Target, an endoribonuclease from Pseudomonadota: MTMKRATCLSLALMGTILCTTEGAAARDPEYHSRPGSAAPFSPAVRAGDFIFASGQIGMARDGTVPEAMAEQARLAMDNVRDALALAGASLDDVVKCTVMMTDMSQWADFNKVYVTYFKPGRLPARSAFGASDLAFGAGVEVECLAYKPLGAAQ

Starting minibinder, 69 residues: SRRRRRTYVLRFKDSPRVLIYFIRSDGRPELYLYNRETKDYTLGVSEDDLTESEREEAREFVREVERRR

A model of the two together, with the target as the first chain:
Amino acid sequence: MTMKRATCLSLALMGTILCTTEGAAARDPEYHSRPGSAAPFSPAVRAGDFIFASGQIGMARDGTVPEAMAEQARLAMDNVRDALALAGASLDDVVKCTVMMTDMSQWADFNKVYVTYFKPGRLPARSAFGASDLAFGAGVEVECLAYKPLGAAQ
Amino acid sequence: SRRRRRTYVLRFKDSPRVLIYFIRSDGRPELYLYNRETKDYTLGVSEDDLTESEREEAREFVREVERRR
């Protein structure tokens, strides 16, 4: 008796297979934002099992972007973590990041900080490339995608 | 050998907002507005986005930045 909730296969004896499934309906996406925000984007959007975080630059709380790449990297990764948290996810859930930089010679400095945000053996998939400009004159922007199934245990 | 300064920042005296003057890679200026309390921002800022008290500060700031660049 494998499917009390599904009336499947046993009806084949009547010349017709009738299967019903429960709980397969697609869930609407969840758009997460900070209270009172009028920003023209959501920091995080859940679509099914995936959470899309908006790209984050190394902006401090006072609206400034530090000159040092190590400081920008720390802020960008902290901001990614904070965006994911709006949707109930953490960096442990991240499976992909995209890194955009205006000066690829700073890659090593960025990377030294970036790797500290993930567990060994669980680094996300990654694309990295150069861009001519980023918003606010930032040197780096990081966009991450998380995988966190609804109803998943701990 | 160093690149010219590309970003100038004004913190408004009586407002939680920050005005950022950014010089694009093509040399054109761009203005951003950031609210430290709400975390909202505006790209392509005009005077209509500013309060009356902010406008006077912004005009002086932009004048000074333009004179120095």
């Amino acid at each position: 008796m494998t499917m009390k909730r599904a009336t499947c296969l046993s009806l084949a004896l009547m010349g017709t297979i009738l299967c019903t499934t429960e709980g397969a309906a697609a869930r609407d996406p969840e758009y997460h934002s900070r209270p009172g925000s009028a920003a023209p984007f959501s920091p995080a959007v859940r679509a099914g099992d995936f959470i899309f975080a908006s790209g984050q630059i190394g902006m401090a709380r006072d609206g400034t972007v530090p000159e040092a790449m190590a400081e920008q990297a720390r802020l960008a990764m902290d901001n990614v973590r904070d965006a994911l948290a709006l949707a109930g996810a953490s960096l442990d859930d991240v499976v992909k990041c995209t890194v955009m930089m205006t000066d690829m010679s700073q890659w090593a400095d960025f990377n030294k900080v970036y790797v500290t945000y993930f567990k060994p053996g669980r680094l996300p998939a990654r694309s990295a490339f150069g861009a001519s400009d980023l918003a606010f004159g930032a040197g780096v922007e990081v966009e991450c995608l998380a995988y966190k199934p609804l109803g998943a245990a701990q | 050998s160093r690149r010219r300064r590309r970003t100038y920042v004004l913190r408004f005296k009586d407002s939680p907002r920050v005005l950022i003057y950014f010089i694009r890679s093509d040399g054109r200026p761009e203005l951003y507005l950031y609210n430290r309390e709400t975390k909202d921002y505006t790209l392509g800022v005009s005077e209509d986005d500013l309060t009356e008290s902010e406008r006077e500060e912004a005009r002086e700031f932009v004048r000074e930045v333009e004179r120095r660049r």

The site lies mainly on three target loops: Gly36 to Phe41, Met59 to Thr64, and Ser132 to Gly137. The binder faces them with its strands and connecting loops. All structures and outcomes here are computed, not measured. Each step edits the parent, the best design so far.

Step 1. Binder Tyr34 rests on target Met59, Asp62 and Gly63, and binder Asp40 hydrogen-bonds to target Ser37, Ala38 and Ala39. Is Tyr34Arg with Asp40Ser predicted to improve on the parent?

Result: No, it is a setback. No reliable pose emerges. Losing the ring's packing or the aspartate's hydrogen bonds could be responsible.

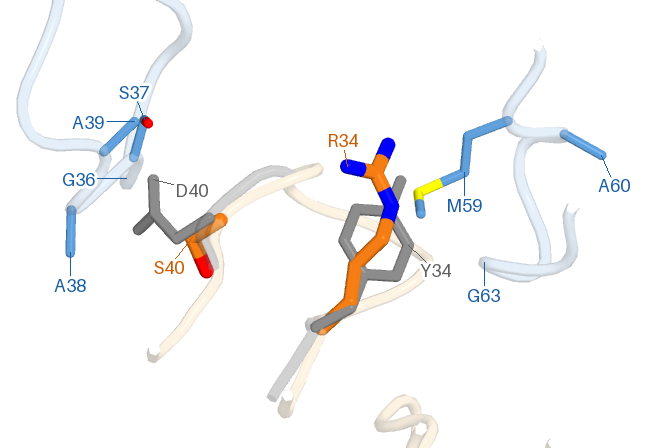
Tyr34Arg and Asp40Ser, with old side chains gray, new ones orange, and target residues including Ser37 and Met59 blue. Dashes in these pictures mark polar contacts in a single prediction; only those that persist from model to model count as bonds in the text.

Step 2. Binder Ser25 hydrogen-bonds to target Asp133, Lys39 lies by target Arg34 and Arg61, and Tyr41 contacts target Phe41 and Phe136. What is the predicted effect of Ser25Ala, Lys39Met and Tyr41Glu on binding?

Result: Neutral, so the parent stays. Glu41 gives up the aromatic contacts, but in a different pose Ala25 reaches target Thr102 and Met39 meets target Ala38, perhaps compensating.

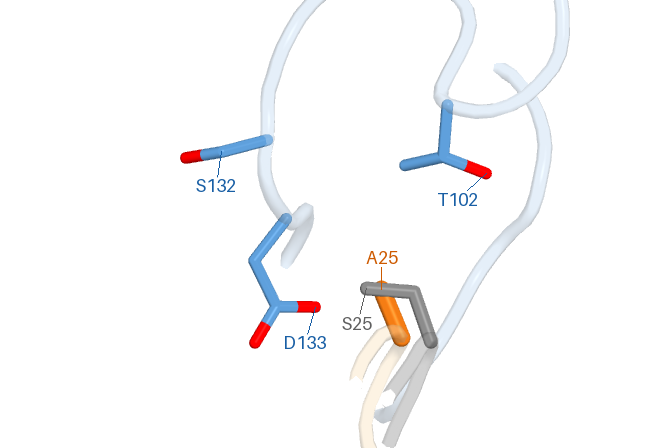
Ser25Ala near target Thr102 and Asp133, with the old binder overlaid on the new pose.

Step 3. Binder Arg6 forms a salt bridge with target Asp133, while Tyr34 and Lys39 sit as before. Following Arg6Thr, Tyr34Trp and Lys39Ala, how does modelled binding compare?

Result: It is comparable, and the edits are not kept. The salt bridge goes, but Trp34 still covers target Met59 and Gly63 and bonds to the target's Arg61 backbone. Another large aromatic seems acceptable here.

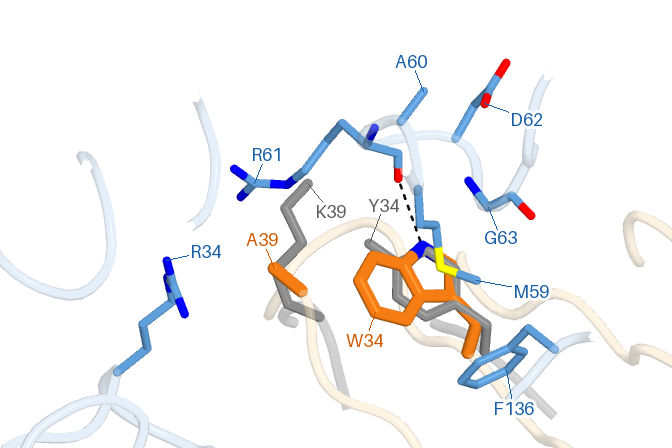
Tyr34Trp and Lys39Ala near target Arg34, Met59 and Arg61.

Step 4. Binder Arg11 has no stable contact, and Phe22 lies against target Asp133 and Gly137. With Arg11Ala and Phe22Asn, does predicted binding drop?

Result: No, it holds steady, and the parent stays. Asn22 only grazes the target and binder Ser25 loses its bonds to target Asp133, so these contacts appear dispensable in this parent.

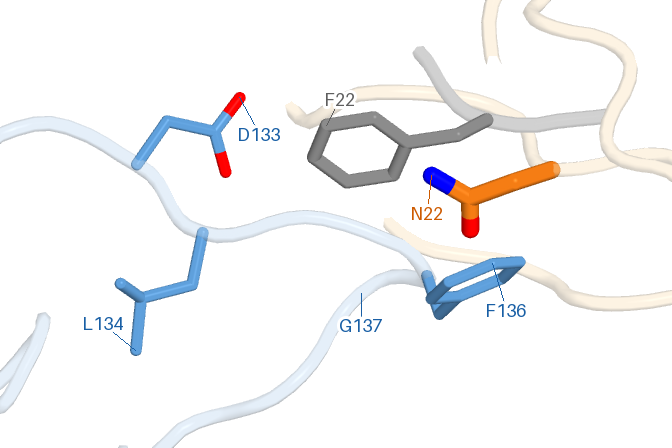
Phe22Asn beside target Asp133, Phe136 and Gly137.

Step 5. Binder Thr7 brushes target Phe136 and Gly137, Tyr41 contacts target Phe41 and Phe136, and Thr42 has no lasting contact. Would Thr7Val, Tyr41Arg and Thr42Ile make predicted binding worse or better?

Result: Far better, and this becomes the parent. The pose shifts, laying Arg41 against target Met59 and Phe136. Binder Arg24 replaces Arg6 in the salt bridge to target Asp133, and Tyr32 bonds to the target's Gly63 backbone. Arginine against an aromatic ring is plausibly favourable, though no edit is isolated.

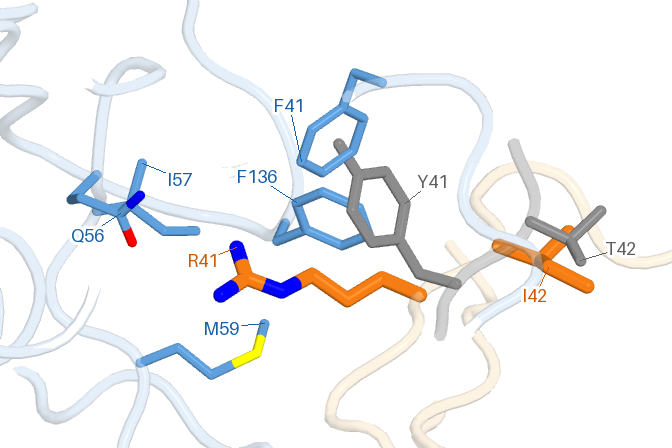
Tyr41Arg and Thr42Ile near target Phe41, Met59 and Phe136.

Step 6. Binder Arg24 pairs with target Asp133, Arg36 grazes target Arg61, and Lys39 leans on target Arg34. Are Arg24His, Arg36Glu and Lys39Ile expected to be an improvement?

Result: No, they are a large setback, with no dependable pose. Removing three positive charges and adding a negative one may suit target Asp62 and Asp133 poorly.

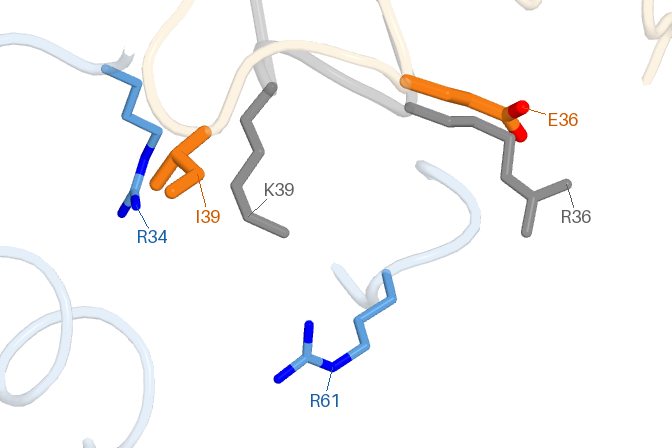
Lys39Ile and Arg36Glu near target Arg34 and Arg61, with the variant overlaid on the parent's pose.

Step 7. Binder Arg5 skims target Glu67, Ile20 touches target Gly63, and Asp40 bonds to target Ser37 and Ala38. What do Arg5Asp, Ile20Lys and Asp40Gln do to computed binding?

Result: It suffers greatly. In a shifted pose, Lys20 bonds to the target's Asp62 backbone, Asp5 sits near the like charge of target Asp133, and Gln40 merely rests on target Gly36. Repulsion and a poorer fit at position 40 may both contribute.

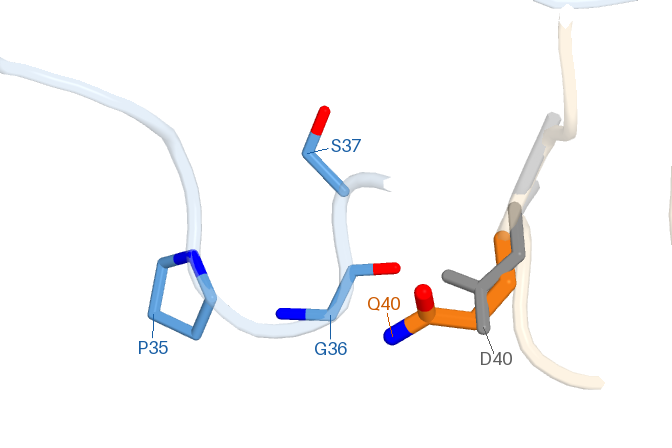
Asp40Gln near target Gly36 and Ser37, with the old binder overlaid on the new pose.

Step 8. Binder Phe22 covers target Phe136 and Gly137, and Arg24 pairs with target Asp133. After Phe22Glu and Arg24Met, how does the binder compare with the parent?

Result: It is predicted to bind worse. Glu22 bonds to the backbone of target Phe136 and Gly137, and Met24 touches target Asp133. The pose shifts and binder Tyr32 loses target Met59 and Gly63, which may outweigh the gains.

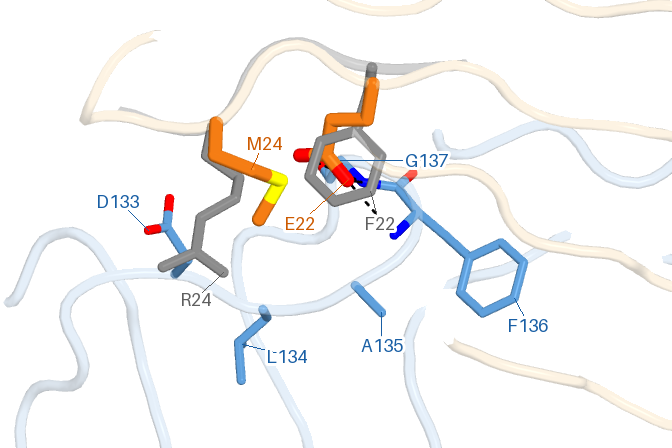
Phe22Glu and Arg24Met along target Asp133 to Gly137, with the old binder overlaid on the new pose.

Step 9. Binder Lys39 touches target Arg34, Asp40 holds the target's Ser37 loop, and Leu43 meets target Phe136. With Lys39Gly, Asp40Arg and Leu43Phe, does modelled binding drop?

Result: Yes, it drops. Phe43 keeps the contact with target Phe136, but Arg40 only leans on target Ala38, and the pose shifts. Arginine may be too long for this spot.

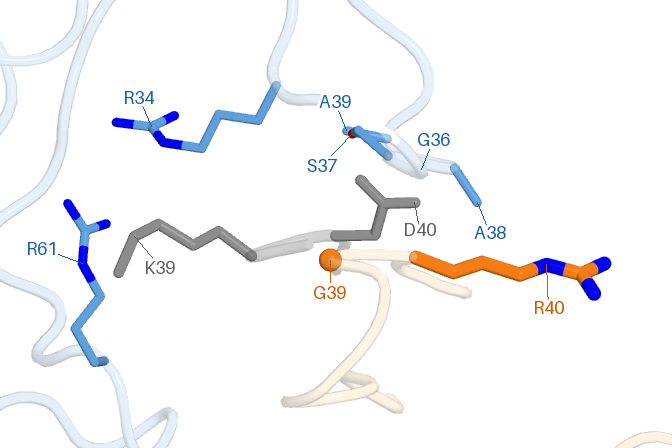
Asp40Arg and Lys39Gly near target Arg34, Ser37 and Ala38.

Step 10. Binder Ile20 touches target Gly63, Phe22 covers target Phe136 and Gly137, and Arg24 pairs with target Asp133. Would Ile20Tyr, Phe22Asn and Arg24Leu weaken or strengthen predicted binding?

Result: They strengthen it, and all three carry forward. In a shifted pose, Tyr20 bonds to the target's Gly63 backbone and rests on target Phe136, Asn22 makes only light contact, and Leu24 lies against target Asp133. Binder Arg11 and Ser25 gain bonds to target Asp62 and Asp133, respectively. Tyrosine bridging two loops plausibly helps, and the salt bridge appears replaceable.

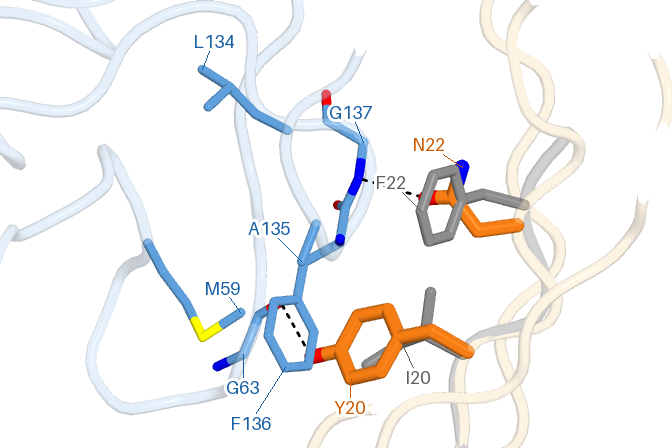
Phe22Asn and Ile20Tyr near target Gly63 and Phe136, with the old binder overlaid on the new pose.

Step 11. Binder Val18 grazes target Asp62, Leu33 grazes target Phe136, and Tyr34 nestles against target Met59, Arg61 and Gly63. Are Val18Ile, Leu33Ala and Tyr34Ala predicted to improve on the parent?

Result: No, the variant is far worse and cannot be placed reliably. Alanine probably cannot replace the ring at 34, and trimming Leu33 may also loosen the binder's fold.

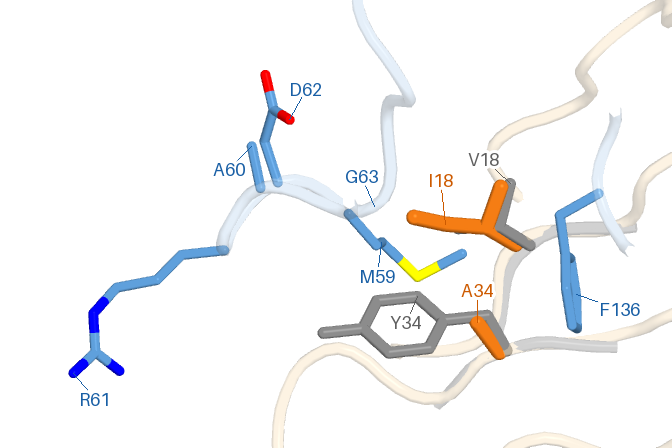
Tyr34Ala and Val18Ile near target Met59, Arg61 and Asp62.

Step 12. Binder Ser1 has no stable contact, Leu24 touches target Asp133, and Leu43 touches target Phe136. What is the computed effect of Ser1Tyr, Leu24Glu and Leu43Met on binding?

Result: Neutral, so the parent stays. Met43 meets target Ala135, and Glu24 puts a like charge beside target Asp133. A new salt bridge from binder Arg5 to that aspartate may offset the repulsion.

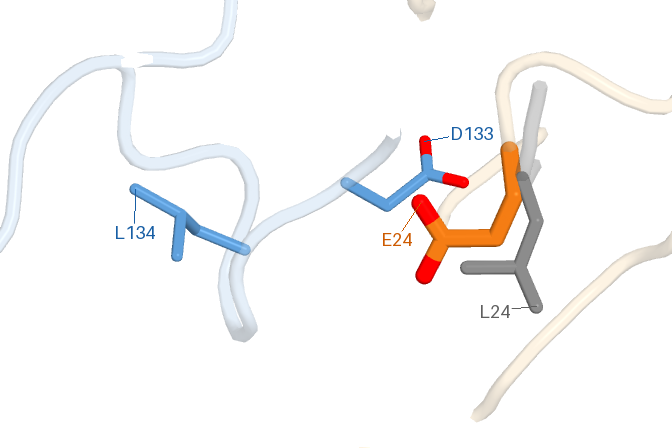
Leu24Glu beside target Asp133 and Leu134.

Step 13. Binder Leu31 has no lasting target contact, while Asp40 bonds to target Ser37, Ala38 and Ala39. Following Leu31Ala and Asp40Val, how does the binder compare?

Result: It is predicted to bind far worse. Val40 touches only target Ala38, and Ala31 stays clear of the target. A branched, nonpolar side chain probably fits this loop poorly, although the loss of Leu31 could matter within the binder.

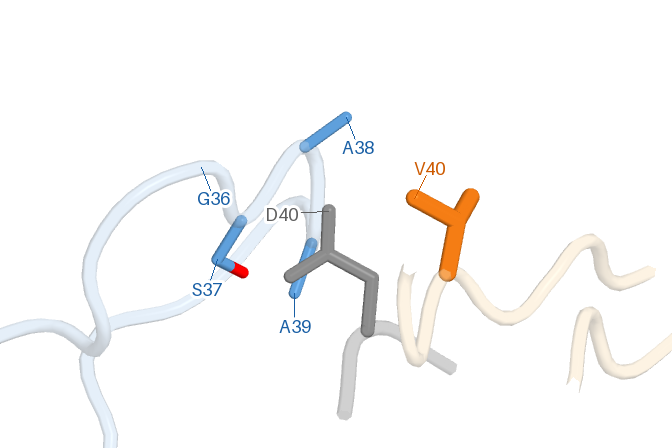
Asp40Val against target Gly36 to Ala39.

Step 14. Binder Arg11 and Arg36 both contact target Asp62, while Arg41 bonds to the target's Gly55 backbone and lies on target Phe136. With Arg11Lys, Arg36Glu and Arg41Tyr, does predicted binding fall?

Result: Yes, sharply, and no trustworthy pose remains. Glu36 may be repelled by target Asp62, which would also fit step 6, but either of the other lost arginines could matter.

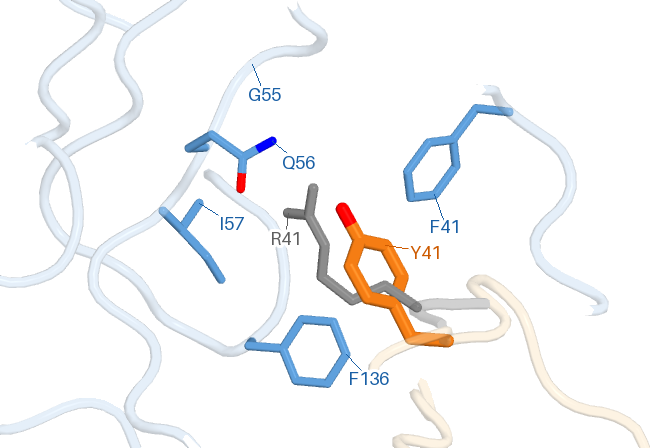
Arg41Tyr near target Phe41, Gly55 and Phe136.

Step 15. Binder Arg36 rests on target Asp62, and Lys39 sits against target Arg34 and Arg61. Would Arg36Pro and Lys39Gly make modelled binding worse or better?

Result: Better, and this becomes the parent. Pro36 brushes target Arg61, and Gly39 has no steady contact. Relief of charge repulsion may help, as may a stiffer loop. Earlier variants lacking Lys39 bring no gain, so the accompanying edits seem to matter.

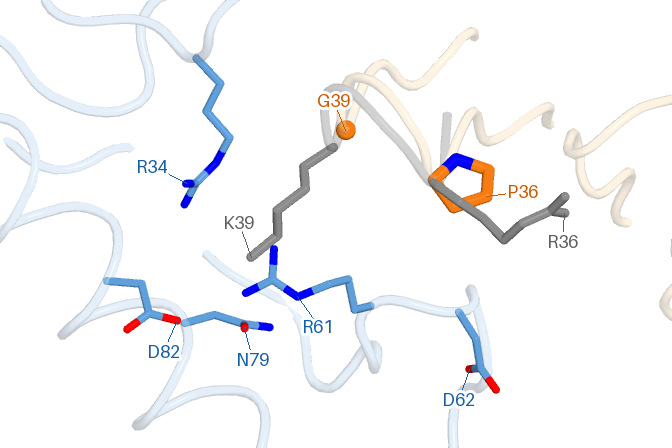
Lys39Gly and Arg36Pro near target Arg34, Arg61 and Asp62.

Step 16. Binder Arg3 forms a salt bridge with target Glu67, and Arg11 bonds to target Thr64 and the target's Asp62 backbone. Is Arg3Met with Arg11Val expected to be an improvement?

Result: No, it loses ground. Neither new residue holds a target contact, so the lost polar interactions are the likely cost. Unlike in step 4, Arg11 now has bonds to lose.

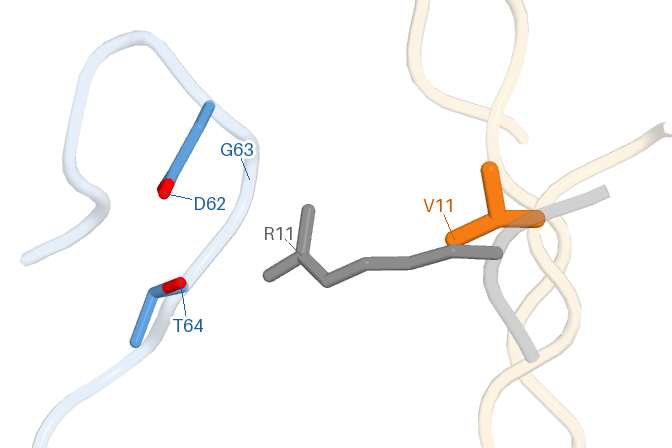
Arg11Val near target Asp62, Gly63 and Thr64.

Step 17. Binder Arg11 bonds to target Asp62 and Thr64, and Tyr20 spans target Gly63 and Phe136. How do Arg11Ile and Tyr20Ser affect predicted binding?

Result: Very unfavourably, leaving the pose uncertain. Isoleucine's side chain cannot hydrogen-bond and serine is probably too short to span the loops, so two neighbouring anchors may go together.

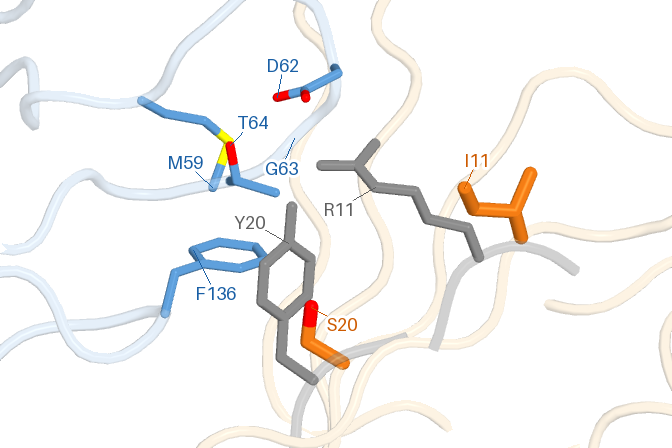
Tyr20Ser and Arg11Ile near target Asp62, Gly63, Thr64 and Phe136.

Step 18. Binder Asp40 bonds to target Ser37 and Ala38, and Leu43 touches target Phe136. After Asp40Asn and Leu43Tyr, how does the binder compare with the parent?

Result: It is predicted to bind better, and both edits are kept. The pose shifts, Tyr43 covers target Ala135 and Phe136, and binder Arg41 gains target Phe41. Asn40 rests on target Ala38 without the old hydrogen bonds, so those are evidently not essential. Broader packing may repay their loss, with asparagine preserving aspartate's shape.

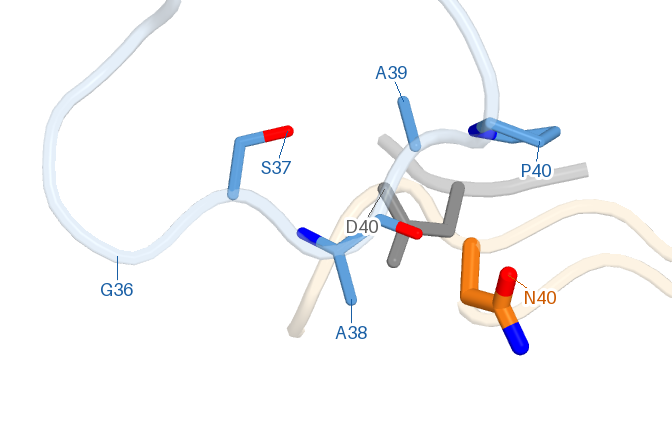
Asp40Asn against target Gly36 to Pro40.

Step 19. Binder Glu30 has no stable contact, Tyr34 engages target Met59, Arg61 and Gly63, and Tyr43 covers target Ala135 and Phe136. With Glu30Leu, Tyr34Val and Tyr43Trp, does computed binding drop?

Result: Yes, steeply. Val34 touches target Met59 and Phe136 but lacks tyrosine's bond to the target's Arg61 backbone, and Trp43 keeps only target Ala135. This again suggests that position 34 needs a large ring, though the other edits may share the blame.

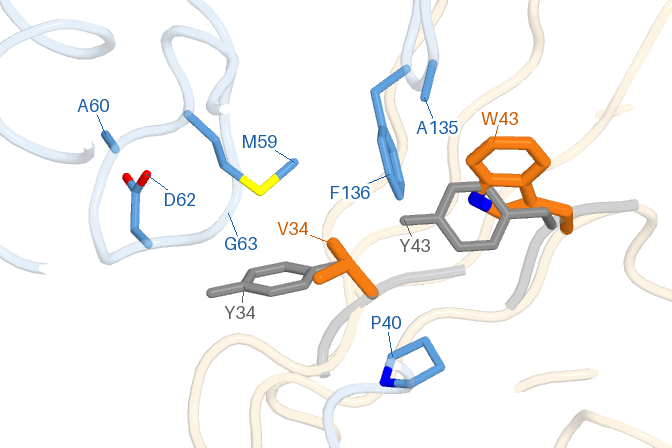
Tyr34Val and Tyr43Trp near target Met59, Ala135 and Phe136.

The best design comes from step 18 and is predicted to bind far better than the start: SRRRRRVYVLRFKDSPRVLYYNILSDGRPELYLYNPETGNRIYGVSEDDLTESEREEAREFVREVERRR

It carries Thr7Val, Tyr41Arg and Thr42Ile from step 5; Ile20Tyr, Phe22Asn and Arg24Leu from step 10; Arg36Pro and Lys39Gly from step 15; and Asp40Asn and Leu43Tyr. Its interface is modelled with confidence.

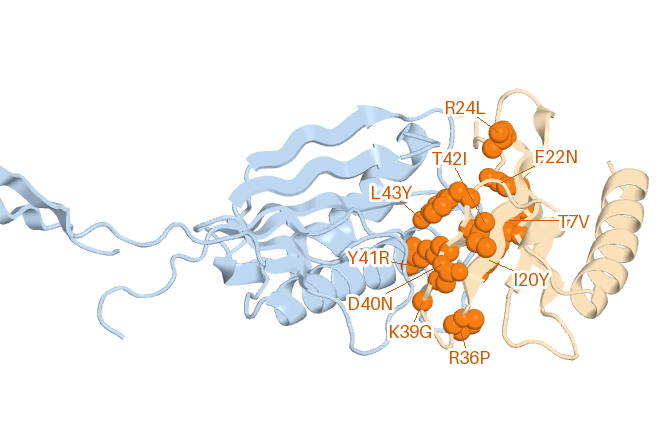
The final complex, with the target pale blue, the binder pale orange, and side chains that differ from the start as orange spheres.

The predictions favour a binder that surrounds target Phe136 with aromatic rings and an arginine, here Tyr20, Tyr32, Tyr43 and Arg41. They also favour hydrogen bonds to the target backbone from Arg61 to Gly63, supplied by binder Tyr34, Arg11 and Tyr20. Target Asp133 is served by binder Ser25 and Leu24 without a salt bridge. Binder position 40 does best with aspartate or asparagine, and the uncharged pair Pro36 and Gly39 suits the region near the target's arginines.

Because every step combines edits, the cautions are inferences. The predictions argue against a nonaromatic residue at binder position 34, lysine or serine at 20, glutamate at 36, serine, valine or long side chains at 40, and replacing Arg11 once it reaches the target.